# Fitting a nanobody to a Micrococcales ester cyclase

The site on this ester cyclase from Micrococcales poses a mixed chemical problem. A loop rich in tryptophan, methionine and leucine offers greasy surface, as do the neighbouring helices, but beside them lie charged residues and a stretch of glycine, proline and serine. A binder has to cover the nonpolar parts without stranding polar groups away from water.

Target sequence, possibly one domain of the protein: MAESPSKGVVREFYARYPDLGAAVELFADGFVLHGPGGSVSTADDFQQTESVLIAAVPDARITVEEQIAEGEKVATRWSWRGTFQNSWMGLEPTGADIAFTAVVIDRVVDGRIEERWVEADVFGLMSKLGAIPPMQG

Starting nanobody: QVQLVESGGGLVQSGDSLRLSCTASGRTFNFYVMGWYRQAPGKRRELVADIANNGKTRYADSVKGRFTISRDNTKDTVYLQMNSLKPEDTAVYYCNAFDWAIFFIYWGKGTQVTVSS

Backbone model:
């Protein structure tokens, strides 16, 4: 059975992931990423952000757990894993295995990812990194 | 919705000083970490310095003793004082802000620093 072409584009993105230069070639010229808090990122912002994370976690990898497609949109549930080996955003490396999961929706048009929405288990990740202070009160 | 605006870049001579500023607008300036990164042509963007909300600082080895990062939370501004500049400090300098409440990095558009010998 042929898979949706849109699923194929998104799966290829994640297959390239450690190679950010190659992965971002699948973004459309006007690509926008919608993150938590109503944030919006360009393809360049995404590439630089991921580059900083990969520098801290050089063995980072993504496993696509499942995908669902309807029309132009593809929802991908994935897991991300690696070893926290170098400083990241003021946090000291612990050498710990870290992992978190996300559901990402991509809108794919003409073989390119035009728009991305990210929902990630940020609390789980921050707990694993030791970055969450106890809440007072 | 946080916007970061860098300023203070320019062309200077080896040994000169520059002070970069980065002002945040939008959400409150309560991010845990503000930082300066730089990118020279053909190279990856690299950390220069960062500063946590509690004032703790960190520097790349290549700039220790020459550069100082500081923040003024009342003006939502982070600064990079760059002393004893060298040609190898030539790069576009980017401010960033890490909002760990939503695990997100905001990037500025960058300011060019050029150090001639």
């Amino acid at each position: 059975m042929a898979e949706s072409p849109s699923k194929g584009v998104v799966r290829e993105f994640y297959a390239r992931y450690p190679d950010l230069g190659a992965a971002v070639e699948l973004f459309a010229d006007g690509f926008v990423l919608h993150g938590p808090g109503g944030s919006v990122s360009t393809a360049d912002d995404f590439q630089q952000t991921e580059s900083v994370l990969i520098a801290a976690v050089p063995d980072a990898r993504i496993t696509v757990e499942e995908q669902i497609a309807e029309g132009e949109k593809v929802a991908t549930r994935w897991s991300w894993r690696g070893t926290f080996q170098n400083s990241w955003m003021g946090l000291e490396p612990t050498g710990a295995d870290i992992a978190f999961t996300a559901v990402v929706i991509d809108r794919v048009v003409d073989g390119r990812i035009e728009e991305r929405w990210v929902e990630a288990d940020v609390f789980g990740l921050m707990s694993k990194l030791g970055a969450i202070p106890p809440m007072q009160g | 919705q946080v916007q970061l605006v860098e300023s203070g870049g320019g062309l200077v001579q080896s040994g000169d000083s520059l002070r970069l500023s980065c002002t945040a607008s939008g959400r409150t300036f309560n991010f845990y970490v503000m930082g300066w990164y730089r990118q020279a042509p053909g190279k990856r963007r690299e950390l220069v310095a960062d500063i946590a909300n509690n004032g703790k600082t960190r520097y790349a080895d290549s700039v220790k003793g020459r550069f100082t990062i500081s923040r003024d939370n009342t003006k939502d501004t982070v600064y990079l004082q760059m002393n004893s500049l060298k040609p190898e400090d030539t790069a576009v300098y980017y401010c960033n802000a890490f909002d760990w409440a939503i695990f997100f990095i905001y990037w500025g558009k960058g300011t060019q620093v050029t150090v001639s010998s």

All structures and binding effects described here are computed, and none has been measured. Nanobody positions are numbered sequentially along the chain, not by an antibody scheme.

At the start, the binder's CDR3 loop supplies much of the contact, while framework residues Y37, R45 and W107 meet a target helix. Each step mutates the incumbent, the best design so far, and is judged against it.

## Step 1: I to A at position 105

The binder's I105, in CDR3, rests against target T49 and M89. Compared with the incumbent, the alanine version shows a predicted gain in affinity and takes its place.

A105 only grazes those residues. Elsewhere, binder W100 reaches target L91, and binder I102 leaves target P36. Isoleucine may be too bulky here, so that trimming it lets the loop settle.

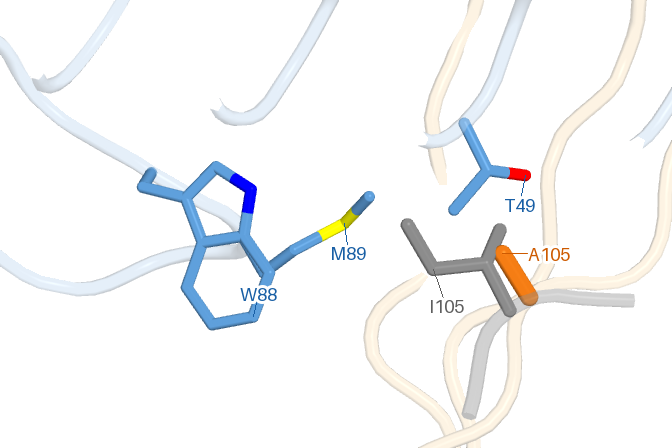
I to A at position 105, with the old side chain gray, the new one orange, and target T49, W88 and M89 blue. Here and below, any dashes link polar atoms that lie close in one sampled model; the text goes by what most predictions agree on, which may be fewer bonds.

## Step 2: R to N at position 58

In the incumbent, R58 of CDR2 leans on target S87. Asparagine is predicted to make the binder stickier, and the mutation is kept.

N58 forms a hydrogen bond to S87. A short amide may suit this small polar partner better than a long, flexible arginine does.

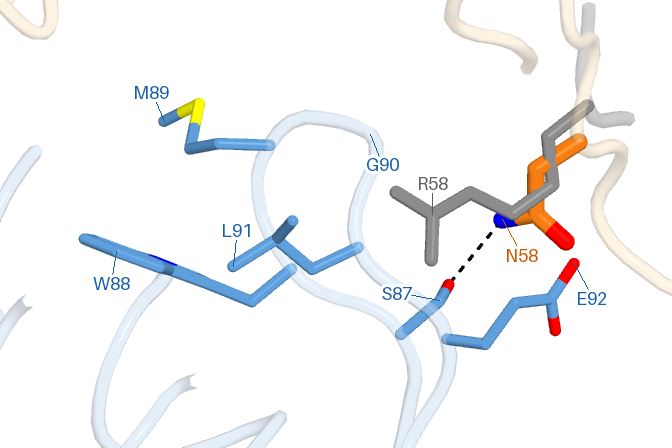
R to N at position 58, beside the target loop from S87 to E92.

## Step 3: A to F at position 105

The binder's A105 makes only light contact with target T49. Phenylalanine here is predicted to be strongly affinity-reducing.

The ring meets target T49, W88 and M89, but binder N58 loses its hydrogen bond to target S87 and binder F104 leaves target V40. The added bulk probably wedges the partners apart, in keeping with step 1.

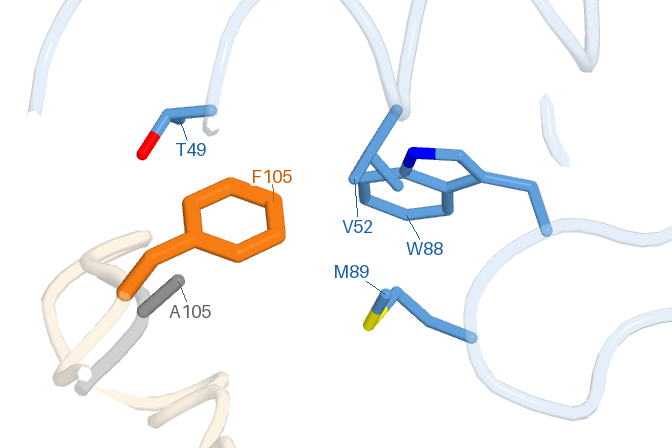
A to F at position 105, with target T49, V52, W88 and M89.

## Step 4: F to Y at position 103

F103, in CDR3, nestles among target W88, V122, L125 and M126. Relative to the incumbent, the tyrosine variant shows a loss of predicted affinity.

Y103 keeps the other contacts but gives up M126. Its hydroxyl probably fits poorly in this nonpolar patch, where it would shed water with no evident hydrogen bond in return.

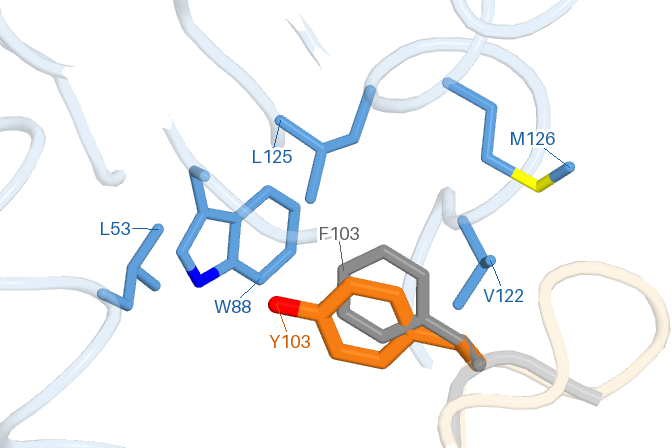
F to Y at position 103, with target L53, W88, V122, L125 and M126.

## Step 5: F to N at position 98

The binder's F98, also in CDR3, lies against target W88 and M89. Asparagine renders the modelled binder far less sticky.

No reliable bound arrangement emerges, so new contacts cannot be read. A small polar amide is presumably a poor substitute for a broad ring against tryptophan and methionine.

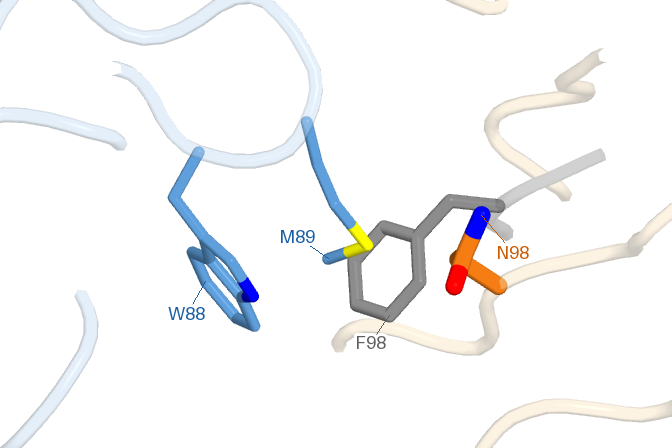
F to N at position 98, with target W88 and M89.

## Step 6: N to L at position 96 and F to M at position 103

In CDR3, N96 brushes target M89, while F103 sits against target W88, V122, L125 and M126. The pair is predicted to be about affinity-neutral and is not adopted.

L96 presses on M89, and M103 retains the ring's partners. This suggests that position 103 needs nonpolar bulk more than aromaticity, although one mutation could be masking the other's cost.

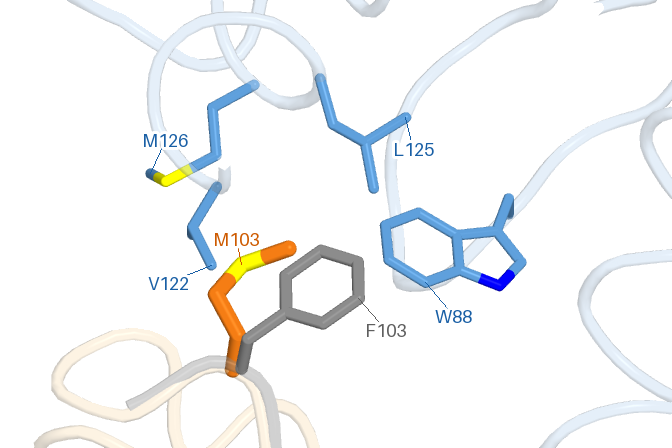
F to M at position 103, with target W88, V122, L125 and M126.

## Step 7: I to E at position 102

The binder's I102, in CDR3, touches target G37. With glutamate, predicted affinity is essentially unchanged, and the incumbent stays.

E102 hydrogen-bonds to target S39 instead. The position seems to tolerate polarity, with the new bond perhaps only repaying the lost packing.

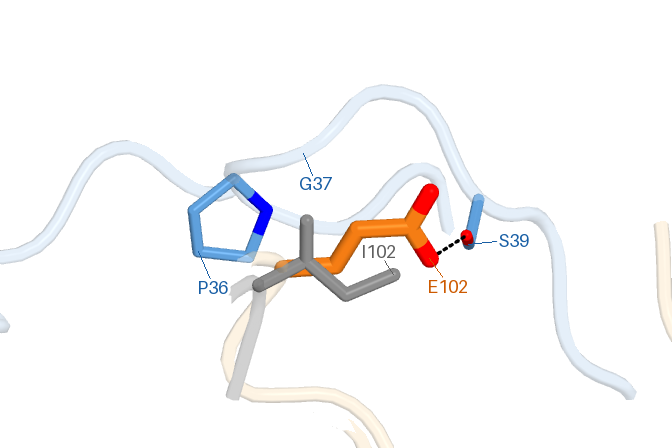
I to E at position 102, with target P36, G37 and S39.

## Step 8: F to L at position 98

Binder F98 covers target W88 and M89. Leucine is predicted to leave the binder much less sticky.

As with asparagine, the complex cannot be placed with confidence. Since leucine is also nonpolar, greasiness alone seems insufficient, and the ring's size or flat shape probably matters.

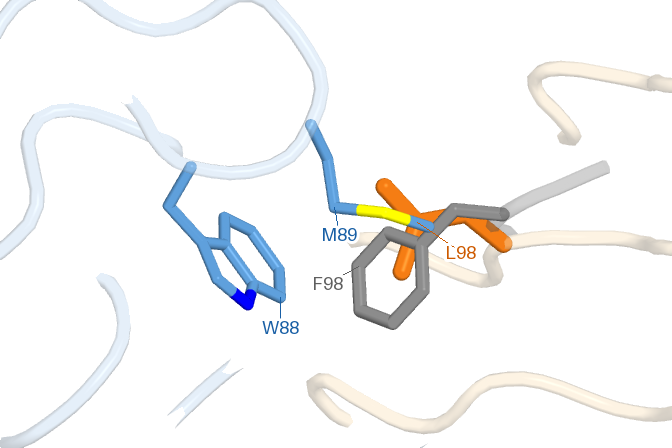
F to L at position 98, with target W88 and M89.

## Step 9: F to Y at position 31 and F to L at position 98

F31, in CDR1, contacts Q136 near the target's C-terminus, and F98 contacts target W88 and M89. Together the mutations are predicted to be strongly affinity-reducing.

The bound position is again uncertain. Leucine at 98 does this on its own, so we learn only that Y31 does not rescue it.

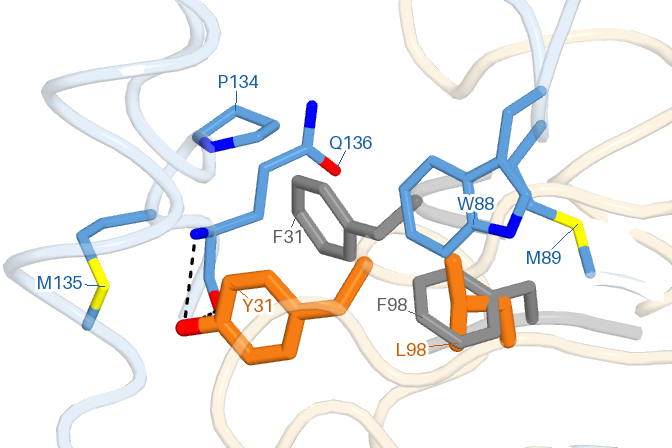
F to Y at position 31 and F to L at position 98, with target W88, M89, P134, M135 and Q136.

## Step 10: F to S at position 104

F104, in CDR3, lies along target S39 and V40. The serine variant shows about the same predicted affinity as the incumbent and is set aside.

S104 hydrogen-bonds to S39, and binder A105 settles against target T49. These contacts may offset the missing ring, which appears dispensable in this background.

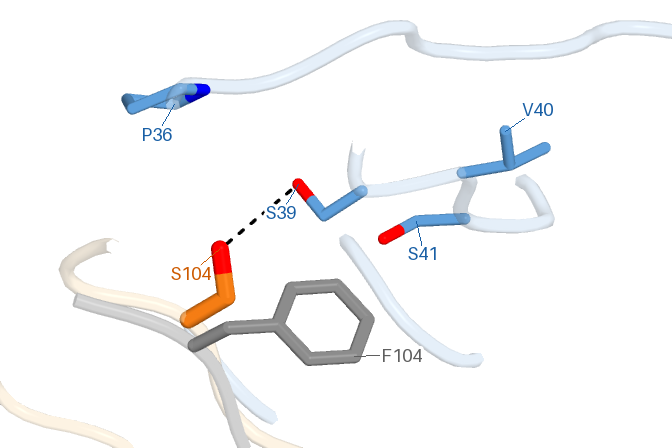
F to S at position 104, with target P36, S39, V40 and S41.

## Step 11: V to F at position 33

The binder's V33, in CDR1, abuts target M89. Phenylalanine makes the binder far less sticky in the prediction.

F33 reaches target W88, M89, L91 and A131, and the binder shifts. Binder W100 loses W88, L91 and A131, and fresh contacts elsewhere do not compensate. The new ring appears to compete with the tryptophan for the same surface.

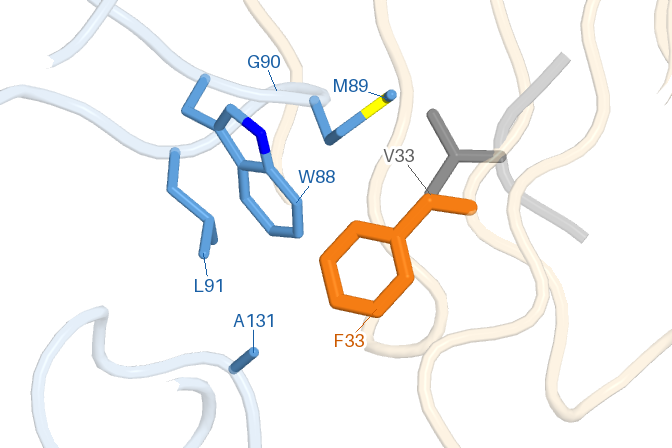
V to F at position 33, with target W88, M89, G90, L91 and A131.

## Step 12: A to H at position 105

Binder A105 sits just within reach of target T49. Histidine is predicted to be sharply affinity-reducing.

H105 contacts target T49 and M89, and binder I102 regains target P36, but the N58 hydrogen bond and the F104 contact lost in step 3 disappear again. Isoleucine, phenylalanine and histidine all trail alanine, which points to limited room.

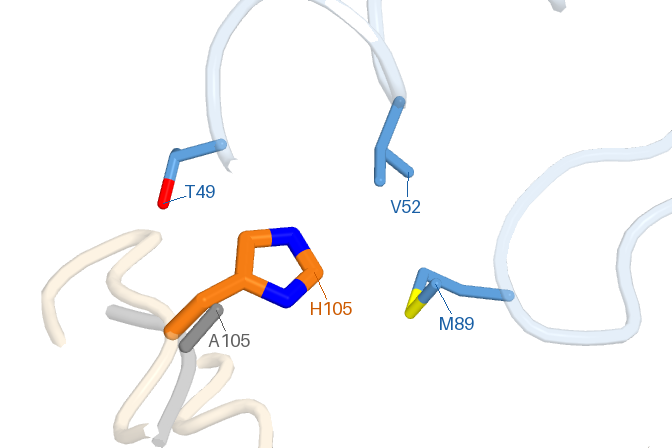
A to H at position 105, with target T49, V52 and M89.

## Step 13: V to T at position 33 and A to R at position 52

Binder V33 touches target M89, while A52, in CDR2, has no lasting target contact. The double mutant shows a predicted gain in affinity and becomes the incumbent.

T33 still packs against M89 and adds a hydrogen bond to its backbone. R52 lies over target G90, while binder F104 slips off target V40. Threonine offers a hydroxyl within roughly valine's shape, which plausibly helps, but this step cannot divide the credit.

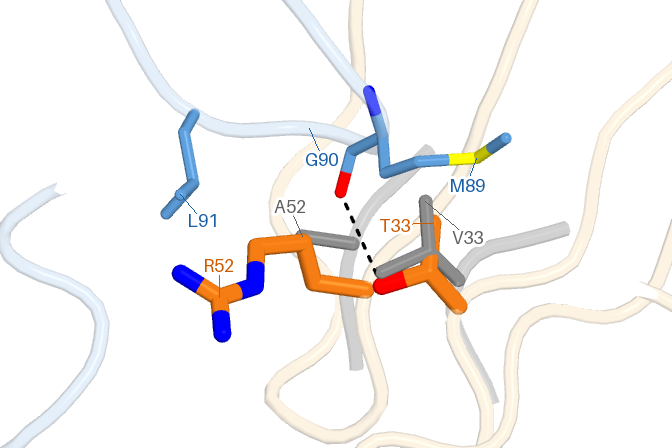
V to T at position 33 and A to R at position 52, with target M89, G90 and L91.

## Step 14: R to N at position 52

The binder's R52 rests on target G90. Asparagine leaves the binder neither more nor less sticky in the prediction, so arginine stays.

N52 makes no persistent contact, suggesting that the arginine's packing adds little. That hints at T33 as the source of the previous gain, though T33 is never tested with the original alanine.

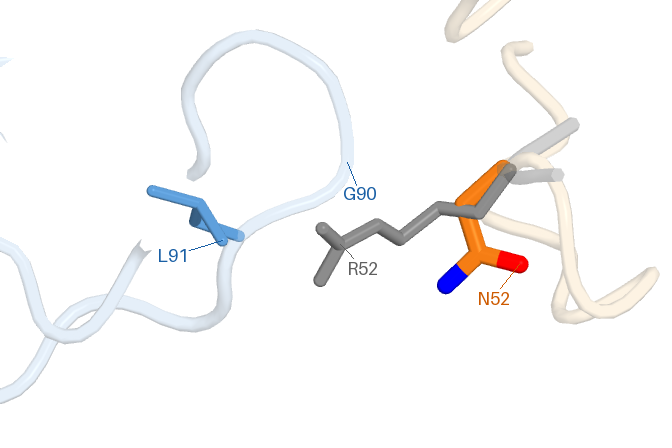
R to N at position 52, with target G90 and L91.

## Step 15: T to Q at position 33

Binder T33 both packs against target M89 and bonds to its backbone. Glutamine is predicted to be strongly affinity-reducing.

Q33 keeps the hydrogen bond but loses the packing. Binder R52, K56 and N58 also lose their respective contacts with target G90, E92 and S87. Like phenylalanine, glutamine is probably too large, and here it seems to hold CDR2 off the target loop.

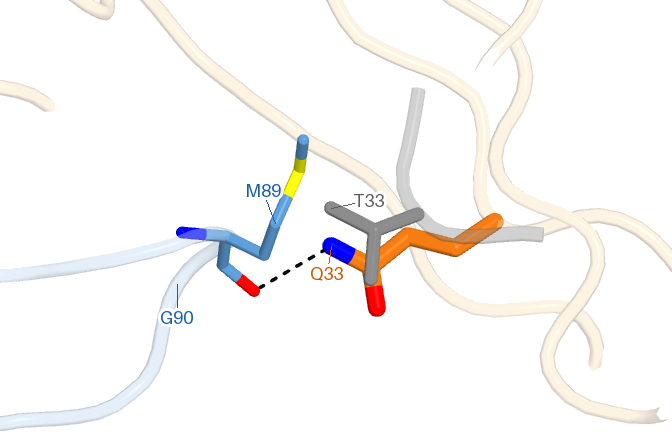
T to Q at position 33, with target M89 and G90.

## Step 16: I to H at position 102

Binder I102 now rests against target P36. Compared with the incumbent, the histidine variant gains predicted affinity and is carried forward.

H102 stays on P36, while binder F104 picks up target G35 and P36, and binder Q1 reaches target S39. Flat rings often pack well on proline, which may explain the advantage, though the neighbouring adjustments could also contribute.

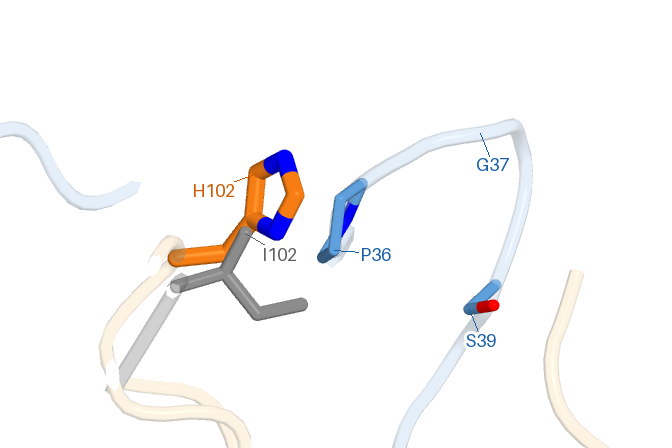
I to H at position 102, with target P36, G37 and S39.

## Step 17: W to E at position 100

W100, in CDR3, spans target W88, M89, L91, M126 and A131. Glutamate is predicted to render the binder far less sticky.

E100 retains only M126, and binder T33 loses its hold on target M89. The broad indole probably bridges the target's loop and helix, a job that a smaller, charged side chain cannot do on nonpolar surface.

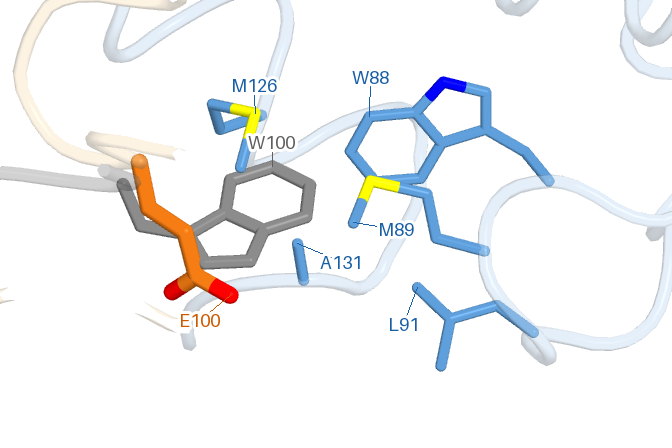
W to E at position 100, with target W88, M89, L91, M126 and A131.

## Step 18: F to K at position 104

Binder F104 now covers target G35 and P36. Lysine is predicted to be strongly affinity-reducing.

K104 lies along target S39 and hydrogen-bonds to S41 and the V40 backbone. Meanwhile, binder Q1 and Y106 leave S39, and the salt bridge from binder R45 to target D44 breaks. Serine was tolerated in an earlier incumbent, so lysine's length or charge is a likelier cause than polarity itself.

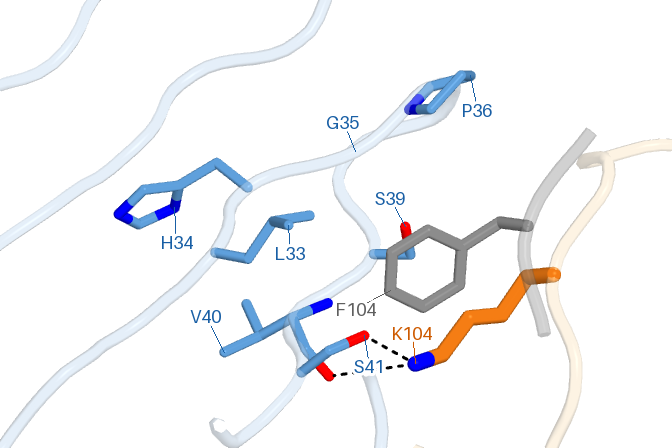
F to K at position 104, with target L33 to P36 and S39 to S41.

## The final design

The best design is that of step 16, carrying T33, R52, N58, H102 and A105. Its interface is modelled with confidence, and its predicted binding is far better than the starting nanobody's.

Final sequence: QVQLVESGGGLVQSGDSLRLSCTASGRTFNFYTMGWYRQAPGKRRELVADIRNNGKTNYADSVKGRFTISRDNTKDTVYLQMNSLKPEDTAVYYCNAFDWAHFFAYWGKGTQVTVSS

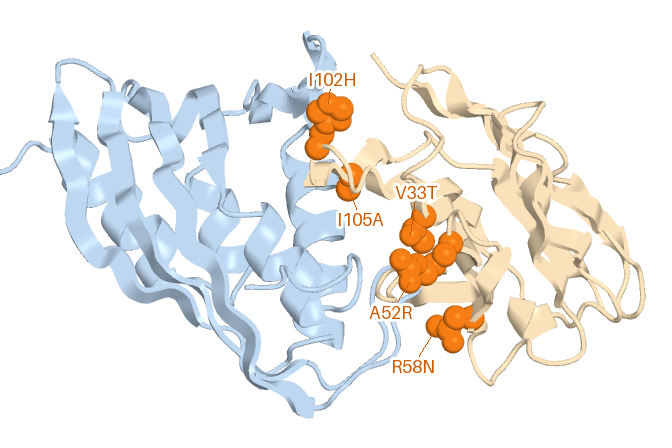
The final complex, with the target pale blue, the binder pale orange, and side chains that differ from the start as orange spheres.

## What this target wants

The predictions favor a nonpolar CDR3 core: phenylalanine at 98 against target W88 and M89, tryptophan at 100 reaching across to M126 and A131, and phenylalanine, or possibly methionine, at 103 against V122 and L125. They disfavor shrinking 98, charging 100 or adding a hydroxyl at 103.

Beside that core, small residues fare best. Binder position 105 favors alanine, and 33 favors a compact branched residue, with threonine able to bond to the target's M89 backbone. Larger side chains at either position cost contacts elsewhere.

At the binder's rim, histidine is favored at 102, against target P36, and asparagine at 58, although its bond to target S87 is not a steady feature of the final model. Position 52 looks permissive, and 104 accepts phenylalanine or serine but disfavors lysine. Framework Y37, R45 and W107 hold the target helix from D44 to V52, but their importance is untested. Throughout, a new contact seems worth having only if it leaves the existing fit intact.